Q: Which surface of the target does the binder cover? The target is a CYTH domain-containing protein from Clostridia, and the design is a 65-residue minibinder.

Target sequence: MLEVELRTFINKNKYEELLKFFKDKNLRITEEKQITCYFEGDKDFRLMLTDEYCQLWLKDGELHDDAREEQIVKVDNIYKDSLIKMLYKLGYEEEIKWYRVRNSLVWDGIYVTIDYTHGYGYILEVEIQVENDEDIENAKAKLQELFKALNVELTEKSEFKDKFEDYKKNWREYTKDASTNFLTKAVR

Starting binder: MDYPALERLDPVTFNKVIAFLEYWLQSGKPLSELLEVMRRRFSYGLPREKAAVEEVARNFMEENQ

Here is the predicted structure of the unmutated complex.
Amino acid sequence: MLEVELRTFINKNKYEELLKFFKDKNLRITEEKQITCYFEGDKDFRLMLTDEYCQLWLKDGELHDDAREEQIVKVDNIYKDSLIKMLYKLGYEEEIKWYRVRNSLVWDGIYVTIDYTHGYGYILEVEIQVENDEDIENAKAKLQELFKALNVELTEKSEFKDKFEDYKKNWREYTKDASTNFLTKAVR
Amino acid sequence: MDYPALERLDPVTFNKVIAFLEYWLQSGKPLSELLEVMRRRFSYGLPREKAAVEEVARNFMEENQ
């Protein structure tokens, strides 16, 4: 079982338009603030923090591999401070931090996220599951038709790369305001 | 899908579970395999969330028999 995804940058007006569009369909939209830290090193190792839980990812395998193994550990927030201190004492250093507001929903079996990432932009992402490799191209075509129906143009791969490299260099400056009290809002 | 146990999941897992169940329903795969597959797919969760996923799976199986 495989996951096929498509993503693109959108502007603020489209972000607001899409949220309204899905609300008008009576779809439940969930919102979550996420801080995701990518650590320096030769491994793809990440820590995500939310108001409710923490999560660690380790992605193993080669960069060209489409089916990289993933190890995921979710940790209760009562252990958050100890976890962060442990990682710091082990010598892990932050390479990139993302400060993301993620809006999520399911539409006709398609997992949709409509994100605002501080200092980076607004991103629409769609994901669908397929049984085997021969279904991947049909799934991609379905997702592309969805973007057309939503009147969304695809961001070119080179633009994604350029934006990512710019953020990687400058994220501390771009997010200095967001880094204060991002997760301190009470969730009741 | 309106299963009370879904409310015990974080927003990401909540939506992933719903998307997975819709996939399963459309795939025609045997309901008898659902519980074990969901246990593996969502094994990373907190104990209370893993229990919620199992409860959701059983509710889905009952509804679709």
């Amino acid at each position: 079982m495989l996951e096929v995804e498509l993503r693109t940058f959108i502007n603020k007006n489209k972000y607001e338009e899409l949220l309204k569009f899905f609300k008008d369909k009576n779809l439940r939209i969930t919102e979550e603030k996420q801080i995701t830290c990518y650590f320096e090193g030769d491994k793809d190792f990440r820590l995500m923090l939310t108001d409710e839980y923490c999560q660690l990812w380790l992605k193993d395998g080669e960069l060209h591999d489409d089916a990289r193994e993933e190890q995921i550990v979710k940790v209760d927030n009562i252990y958050k401070d100890s976890l962060i201190k442990m990682l710091y004492k082990l010598g892990y250093e932050e390479e990139i931090k993302w400060y993301r507001v993620r809006n999520s929903l399911v539409w006709d079996g398609i997992y949709v996220t409509i994100d605002y990432t501080h200092g980076y932009g607004y991103i629409l992402e769609v994901e669908i599951q397929v049984e085997n490799d021969e279904d991947i191209e049909n799934a991609k075509a379905k997702l592309q038709e969805l973007f057309k129906a939503l009147n969304v143009e695809l961001t070119e791969k080179s633009e994604f790369k350029d934006k990512f490299e710019d953020y990687k260099k400058n994220w501390r400056e771009y997010t200095k305001d967001a880094s204060t009290n991002f997760l301190t809002k009470a969730v009741r | 899908m309106d299963y009370p146990a879904l409310e015990r999941l974080d927003p990401v897992t909540f939506n992933k579970v719903i998307a997975f169940l819709e996939y399963w329903l459309q795939s025609g795969k045997p309901l008898s395999e659902l519980l074990e597959v969901m246990r593996r797919r969502f094994s990373y969760g907190l104990p209370r969330e893993k229990a919620a996923v199992e409860e959701v799976a059983r509710n889905f199986m009952e509804e679709n028999q």

A: It covers a stretch of strands and adjoining loops. The binder's second helix lies across target T30, V106 and Y111, while a binder loop and the fourth helix meet target I72 to D76. All structures and binding outcomes here are computational estimates, and none has been measured.

Q: What happens with R to D at position 41 and Y to I at position 44?

A: The modelled interaction gets weaker. Binder R41 forms a salt bridge with target E3, which aspartate cannot replace. Isoleucine keeps the packing of binder Y44 against target I72 but loses its contacts with K74, including a backbone hydrogen bond. The starting design remains the incumbent, the best so far, on which each mutant is built.

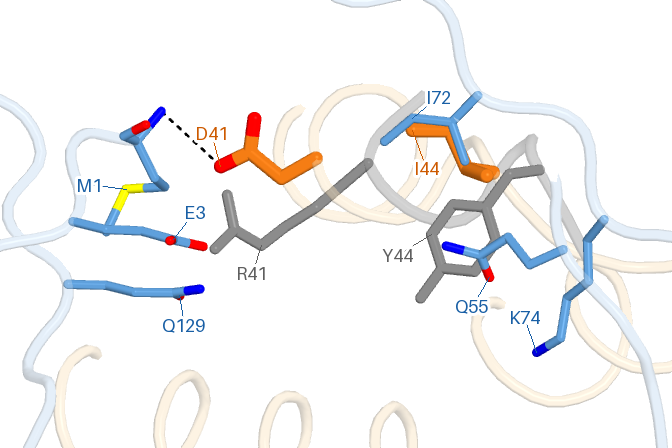
Y to I at position 44 and R to D at position 41 near target E3, I72 and K74, with old side chains gray, new ones orange and target residues blue. These views use one predicted model apiece and draw its polar contacts as dashes; the text follows the consensus of the predictions, so the two can differ.

Q: And V to F at position 12 with K to I at position 16?

A: This mutant ranks worse. Phenylalanine reaches target Q55 and W57, but isoleucine gives up the lysine's packing on target Y111 and salt bridge to E127. The new aromatic contacts apparently do not compensate.

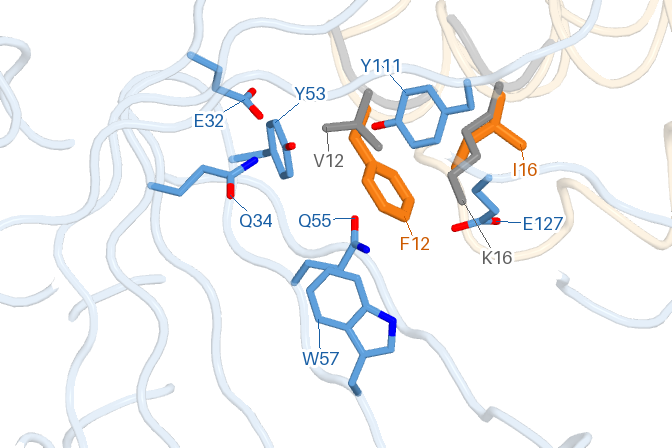
V to F at position 12 and K to I at position 16, with target Q55, W57, Y111 and E127.

Q: What about F to L at position 20 and E to K at position 22?

A: The pair is predicted to impair binding. Leucine only grazes target M1, where phenylalanine packs. Lysine rests against target V106 and G109 but loses the glutamate's hydrogen bond to the G109 backbone, plausibly because it cannot accept one.

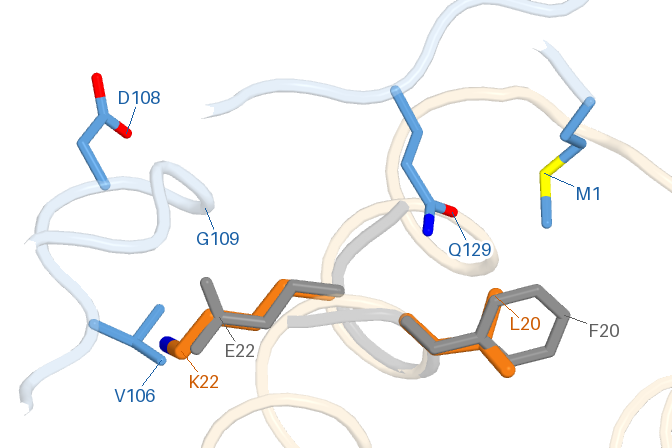
E to K at position 22 and F to L at position 20, with target M1, V106 and G109.

Q: Suppose we take D to N at position 10 and E to K at position 49?

A: That comes out far behind in the prediction. Both original acids form salt bridges with target K74, and this mutant neutralizes one and reverses the other's charge. It has no reliably predicted binding position, so new contacts cannot be described.

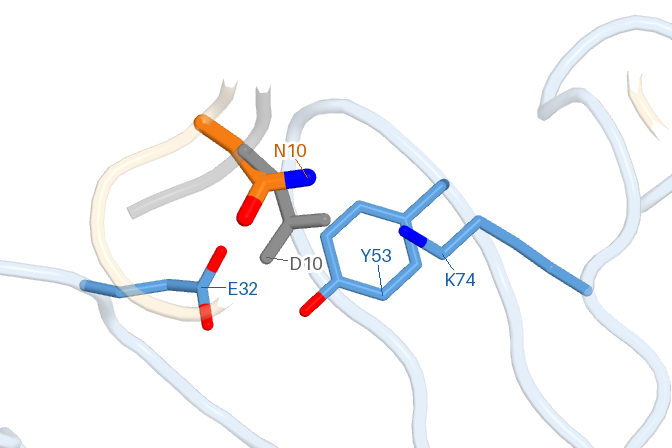
D to N at position 10, overlaid on the earlier design's pose, with target E32, Y53 and K74.

Q: How does V to T at position 12 fare alongside Q to M at position 26?

A: The modelled interaction gets stronger, making this the incumbent. Valine barely reaches target E32, whereas the similarly sized threonine has a hydroxyl that hydrogen-bonds to it. Binder T13 also gains a hydrogen bond to target K74. The methionine makes no lasting contact, so threonine is the likelier contributor.

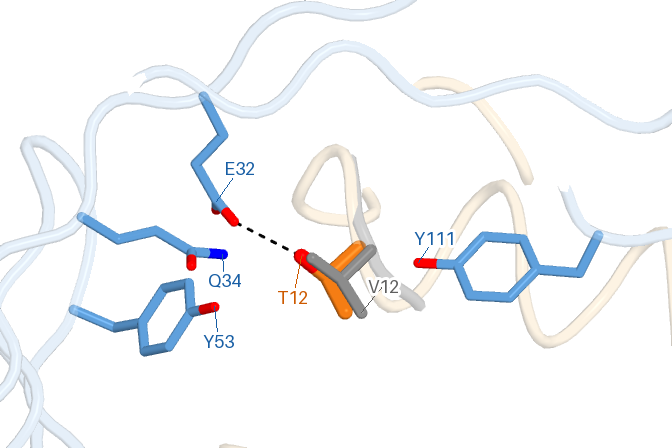
V to T at position 12, with target E32, Q34, Y53 and Y111.

Q: What follows from T to V at position 12 with E to D at position 54?

A: This is expected to reduce affinity. The hydrogen bonds from binder T12 to target E32 and from binder T13 to target K74 both disappear. Neither acid at position 54 contacts the target steadily, which strengthens the case for the hydroxyl without quite isolating it.

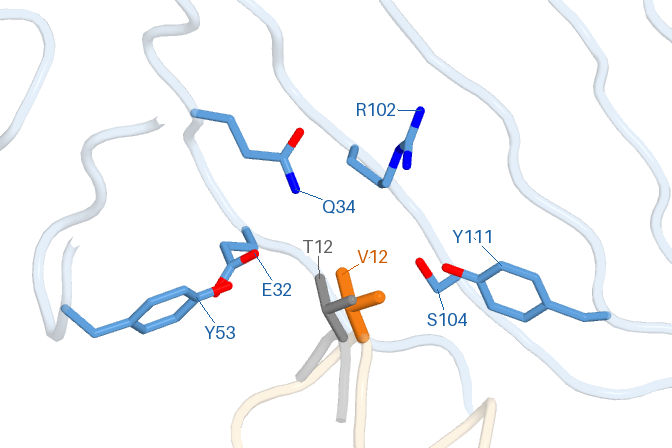
T to V at position 12, with target E32, Q34, R102 and Y111.

Q: And D to V at position 10 with I to V at position 18?

A: The mutant ranks far worse. Both valines keep the existing packing, on target Y53 and V106 respectively, but the salt bridge to target K74 goes, as does the hydrogen bond from binder T12 to target E32. The aspartate's attraction to K74 seems to outweigh its awkward closeness to the acidic E32.

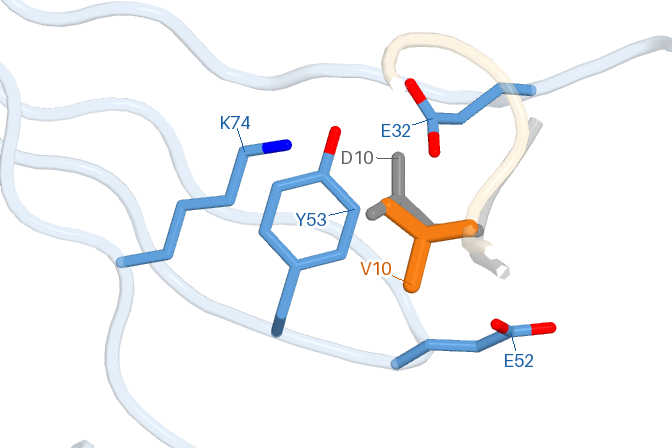
D to V at position 10, with target E32, Y53 and K74.

Q: What do N to T at position 15 and E to Q at position 49 do?

A: They are predicted to impair binding. Threonine keeps the asparagine's hydrogen bond to target T30 but no longer packs against V106. Glutamine trades the salt bridge with target K74 for a neutral hydrogen bond. Either loss could be responsible.

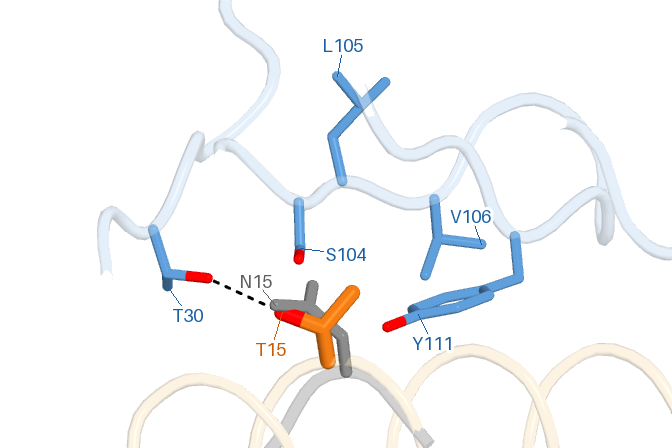
N to T at position 15, with target T30, S104, L105, V106 and Y111.

Q: What about F to E at position 14 and K to S at position 16?

A: The modelled interaction gets much weaker. In the incumbent, binder F14 packs on target R28 and T30, and binder K16 on target Y111. An acid and a short serine probably cannot supply that surface, though the mutant's placement is too uncertain to show contacts.

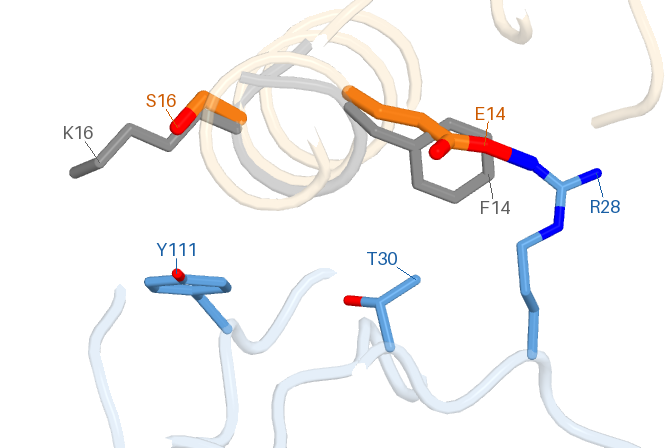
F to E at position 14 and K to S at position 16, with target R28, T30 and Y111.

Q: And F to A at position 14 with E to K at position 22?

A: This comes out far behind in the prediction. Alanine loses the ring's contacts with target R28 and T30, while lysine again drops the hydrogen bond to target G109. Both mutants lacking binder F14 fall steeply, suggesting that the ring matters, although each has a second substitution.

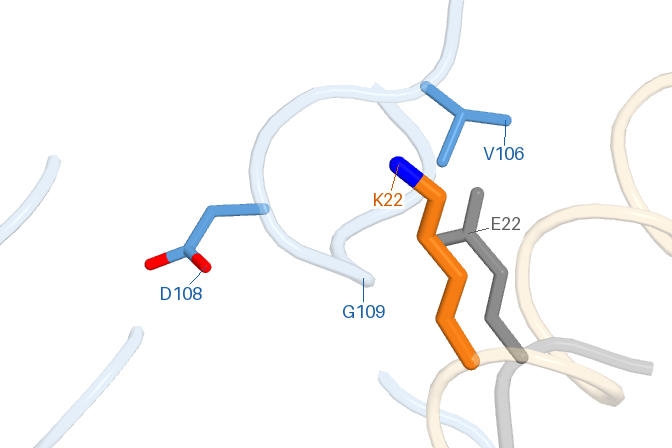
E to K at position 22, with target V106, D108 and G109.

Q: How about Y to W at position 23 and G to L at position 45?

A: These are expected to enhance affinity, and the mutant becomes the incumbent. The tyrosine packs on target M1, Q129 and V130 and hydrogen-bonds to E131, whereas the larger tryptophan lies against I128, V130 and K142. Binder K29 also gains a salt bridge with target D135. Leucine, like glycine, only brushes target K74, so the new ring packing is the more visible explanation, though it is not isolated.

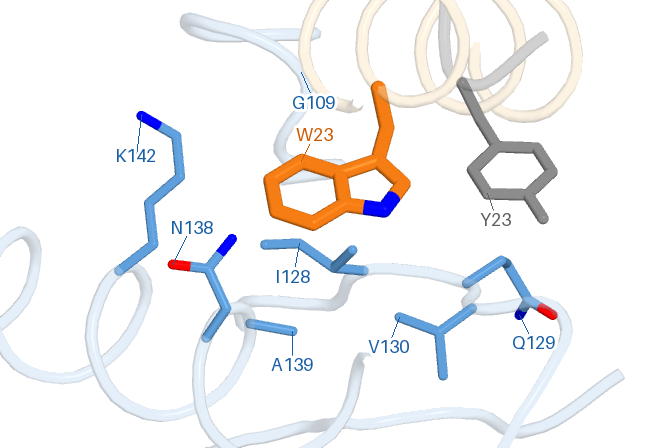
Y to W at position 23, with target I128, Q129, V130 and K142.

Q: What happens with R to Y at position 40 and E to D at position 49?

A: The mutant ranks worse. Position 40 has little contact before or after. The shorter aspartate keeps the salt bridge with target K74 but stops packing against it, and binder W23 shifts from target I128 and K142 toward M1. Charge alone may not be enough at position 49.

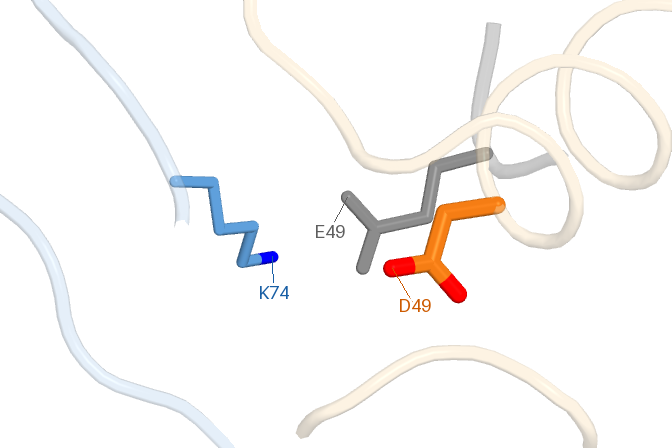
E to D at position 49, with target K74.

Q: And E to D at position 22 with M to V at position 26?

A: Predicted binding is about the same, so the incumbent stays. Aspartate touches target G109 without the hydrogen bond, and valine loses the methionine's packing on target D108 and K142. These contacts seem dispensable, so the lost G109 bond is a doubtful explanation for the earlier lysine mutants. Binder W23 also shifts as before, here without an evident cost.

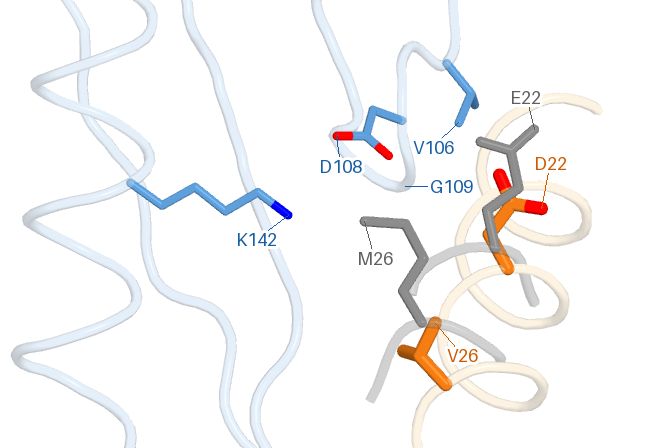
E to D at position 22 and M to V at position 26, with target D108, G109 and K142.

Q: What about N to V at position 15 and L to Y at position 45?

A: The pair is predicted to impair binding severely. Valine has no polar group for the hydrogen bond to target T30 and also loses V106, while tyrosine adds packing on target K74. Both replacements tried for binder N15 branch close to the backbone, which may suit this helical site poorly.

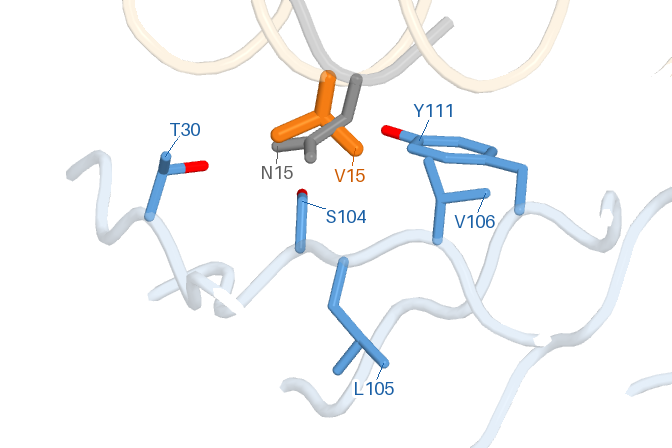
N to V at position 15, with target T30, S104, L105, V106 and Y111.

Q: How does F to H at position 20 do with E to K at position 33?

A: It comes out ahead in the prediction and becomes the incumbent. Histidine barely meets target M1, where phenylalanine packs. Binder E33 sits near the like-charged target E131, and lysine removes that repulsion without forming a steady contact. The benefit may therefore be electrostatic, though the substitutions are not tested separately.

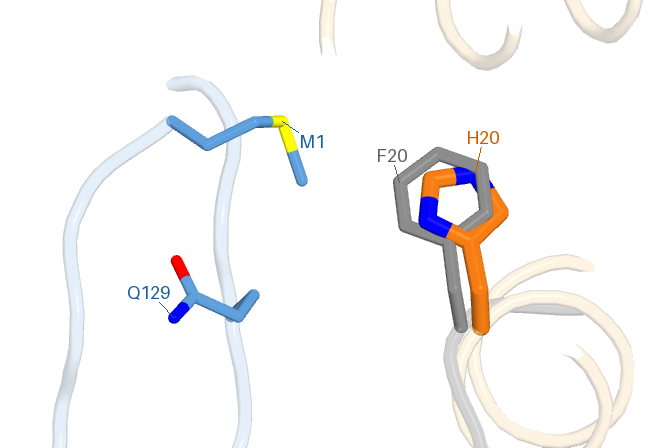
F to H at position 20, with target M1 and Q129.

Q: And K to Y at position 16 with E to D at position 49?

A: The modelled interaction gets weaker. Tyrosine keeps target Y111, adds packing on E127 and Q129, and hydrogen-bonds to E127. However, the new aspartate loses hold of target K74, and the salt bridges from binder D10 to target K74 and binder E7 to target R28 vanish. Those losses may outweigh the local gains.

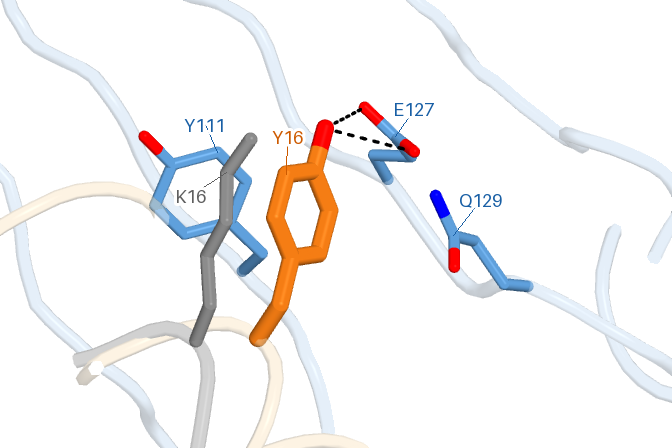
K to Y at position 16, with target Y111, E127 and Q129.

Q: What comes of K to L at position 29 and Y to I at position 44?

A: They are expected to reduce affinity. Leucine touches target E131 but cannot replace the lysine's salt bridges to E131 and D135. Isoleucine packs on target I72 as tyrosine does, although binder T13 loses its hydrogen bond to target K74. Removing a positive charge beside two acids is a plausible cause.

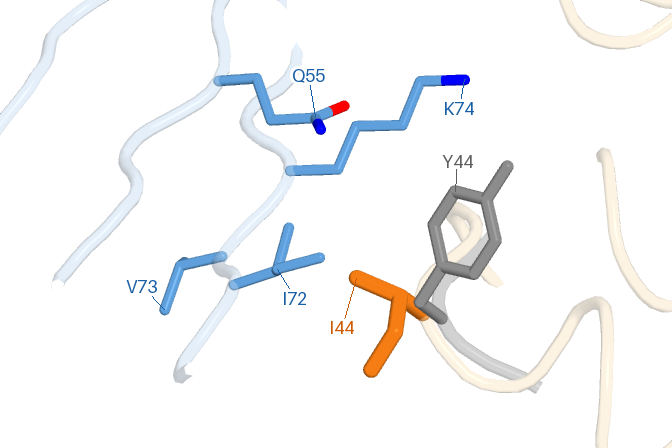
Y to I at position 44, with target Q55, I72, V73 and K74.

Q: And L to Y at position 45 with L to F at position 46?

A: This ranks far worse. Tyrosine packs on target K74, and phenylalanine adds Y53 to the leucine's contacts with target K74, V75 and D76. Meanwhile binder T13 loses its hydrogen bond to target K74, and binder E49 its packing there. The rings may crowd that lysine, but the contacts do not fully explain so large a fall.

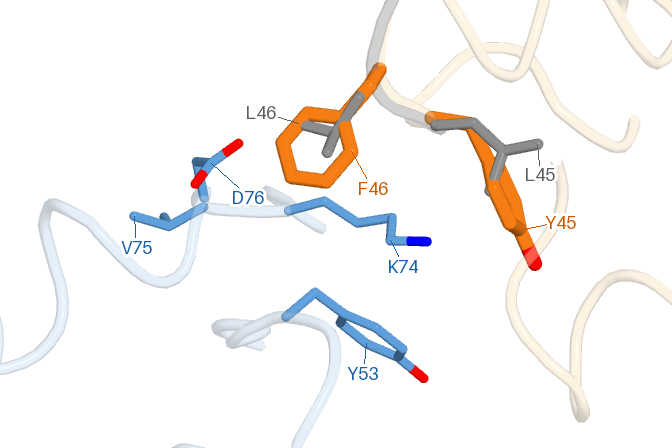
L to F at position 46 and L to Y at position 45, with target Y53, K74, V75 and D76.

Q: Which design is best overall?

A: The incumbent carrying T12, H20, W23, M26, K33 and L45. It ranks far better than the start, and its interface is confidently predicted.

Final binder: MDYPALERLDPTTFNKVIAHLEWWLMSGKPLSKLLEVMRRRFSYLLPREKAAVEEVARNFMEENQ

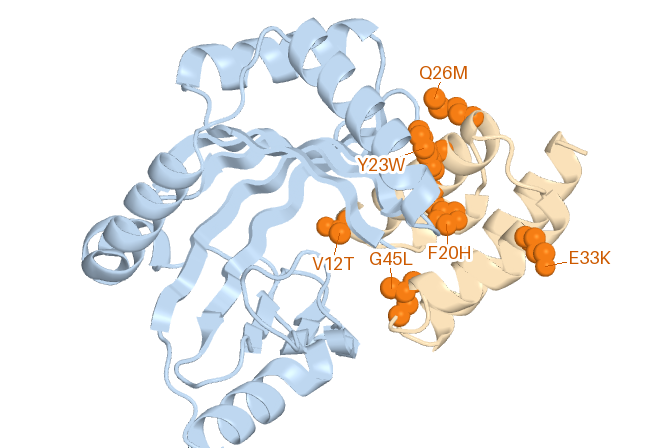
The final complex, with the target pale blue, the binder pale orange and side chains that differ from the start as orange spheres.

Q: What does this target want from a binder?

A: The predictions favor surrounding target K74 with binder D10, E49 and T13, with leucine at position 46 packed alongside. On the second helix, they favor a hydroxyl at 12 for target E32, phenylalanine at 14 against target R28, asparagine at 15 for target T30 and V106, lysine at 16 against target Y111, and tryptophan at 23 against target I128 and A139. Near target E131 and D135, they favor lysine at binder positions 29 and 33.

They disfavor removing the acid at binder position 10, shortening or neutralizing the one at 49, losing the ring at 14, and adding aromatic bulk at 45 and 46. Because the substitutions come in pairs, each preference is an inference, and extra contacts alone do not ensure better predicted binding.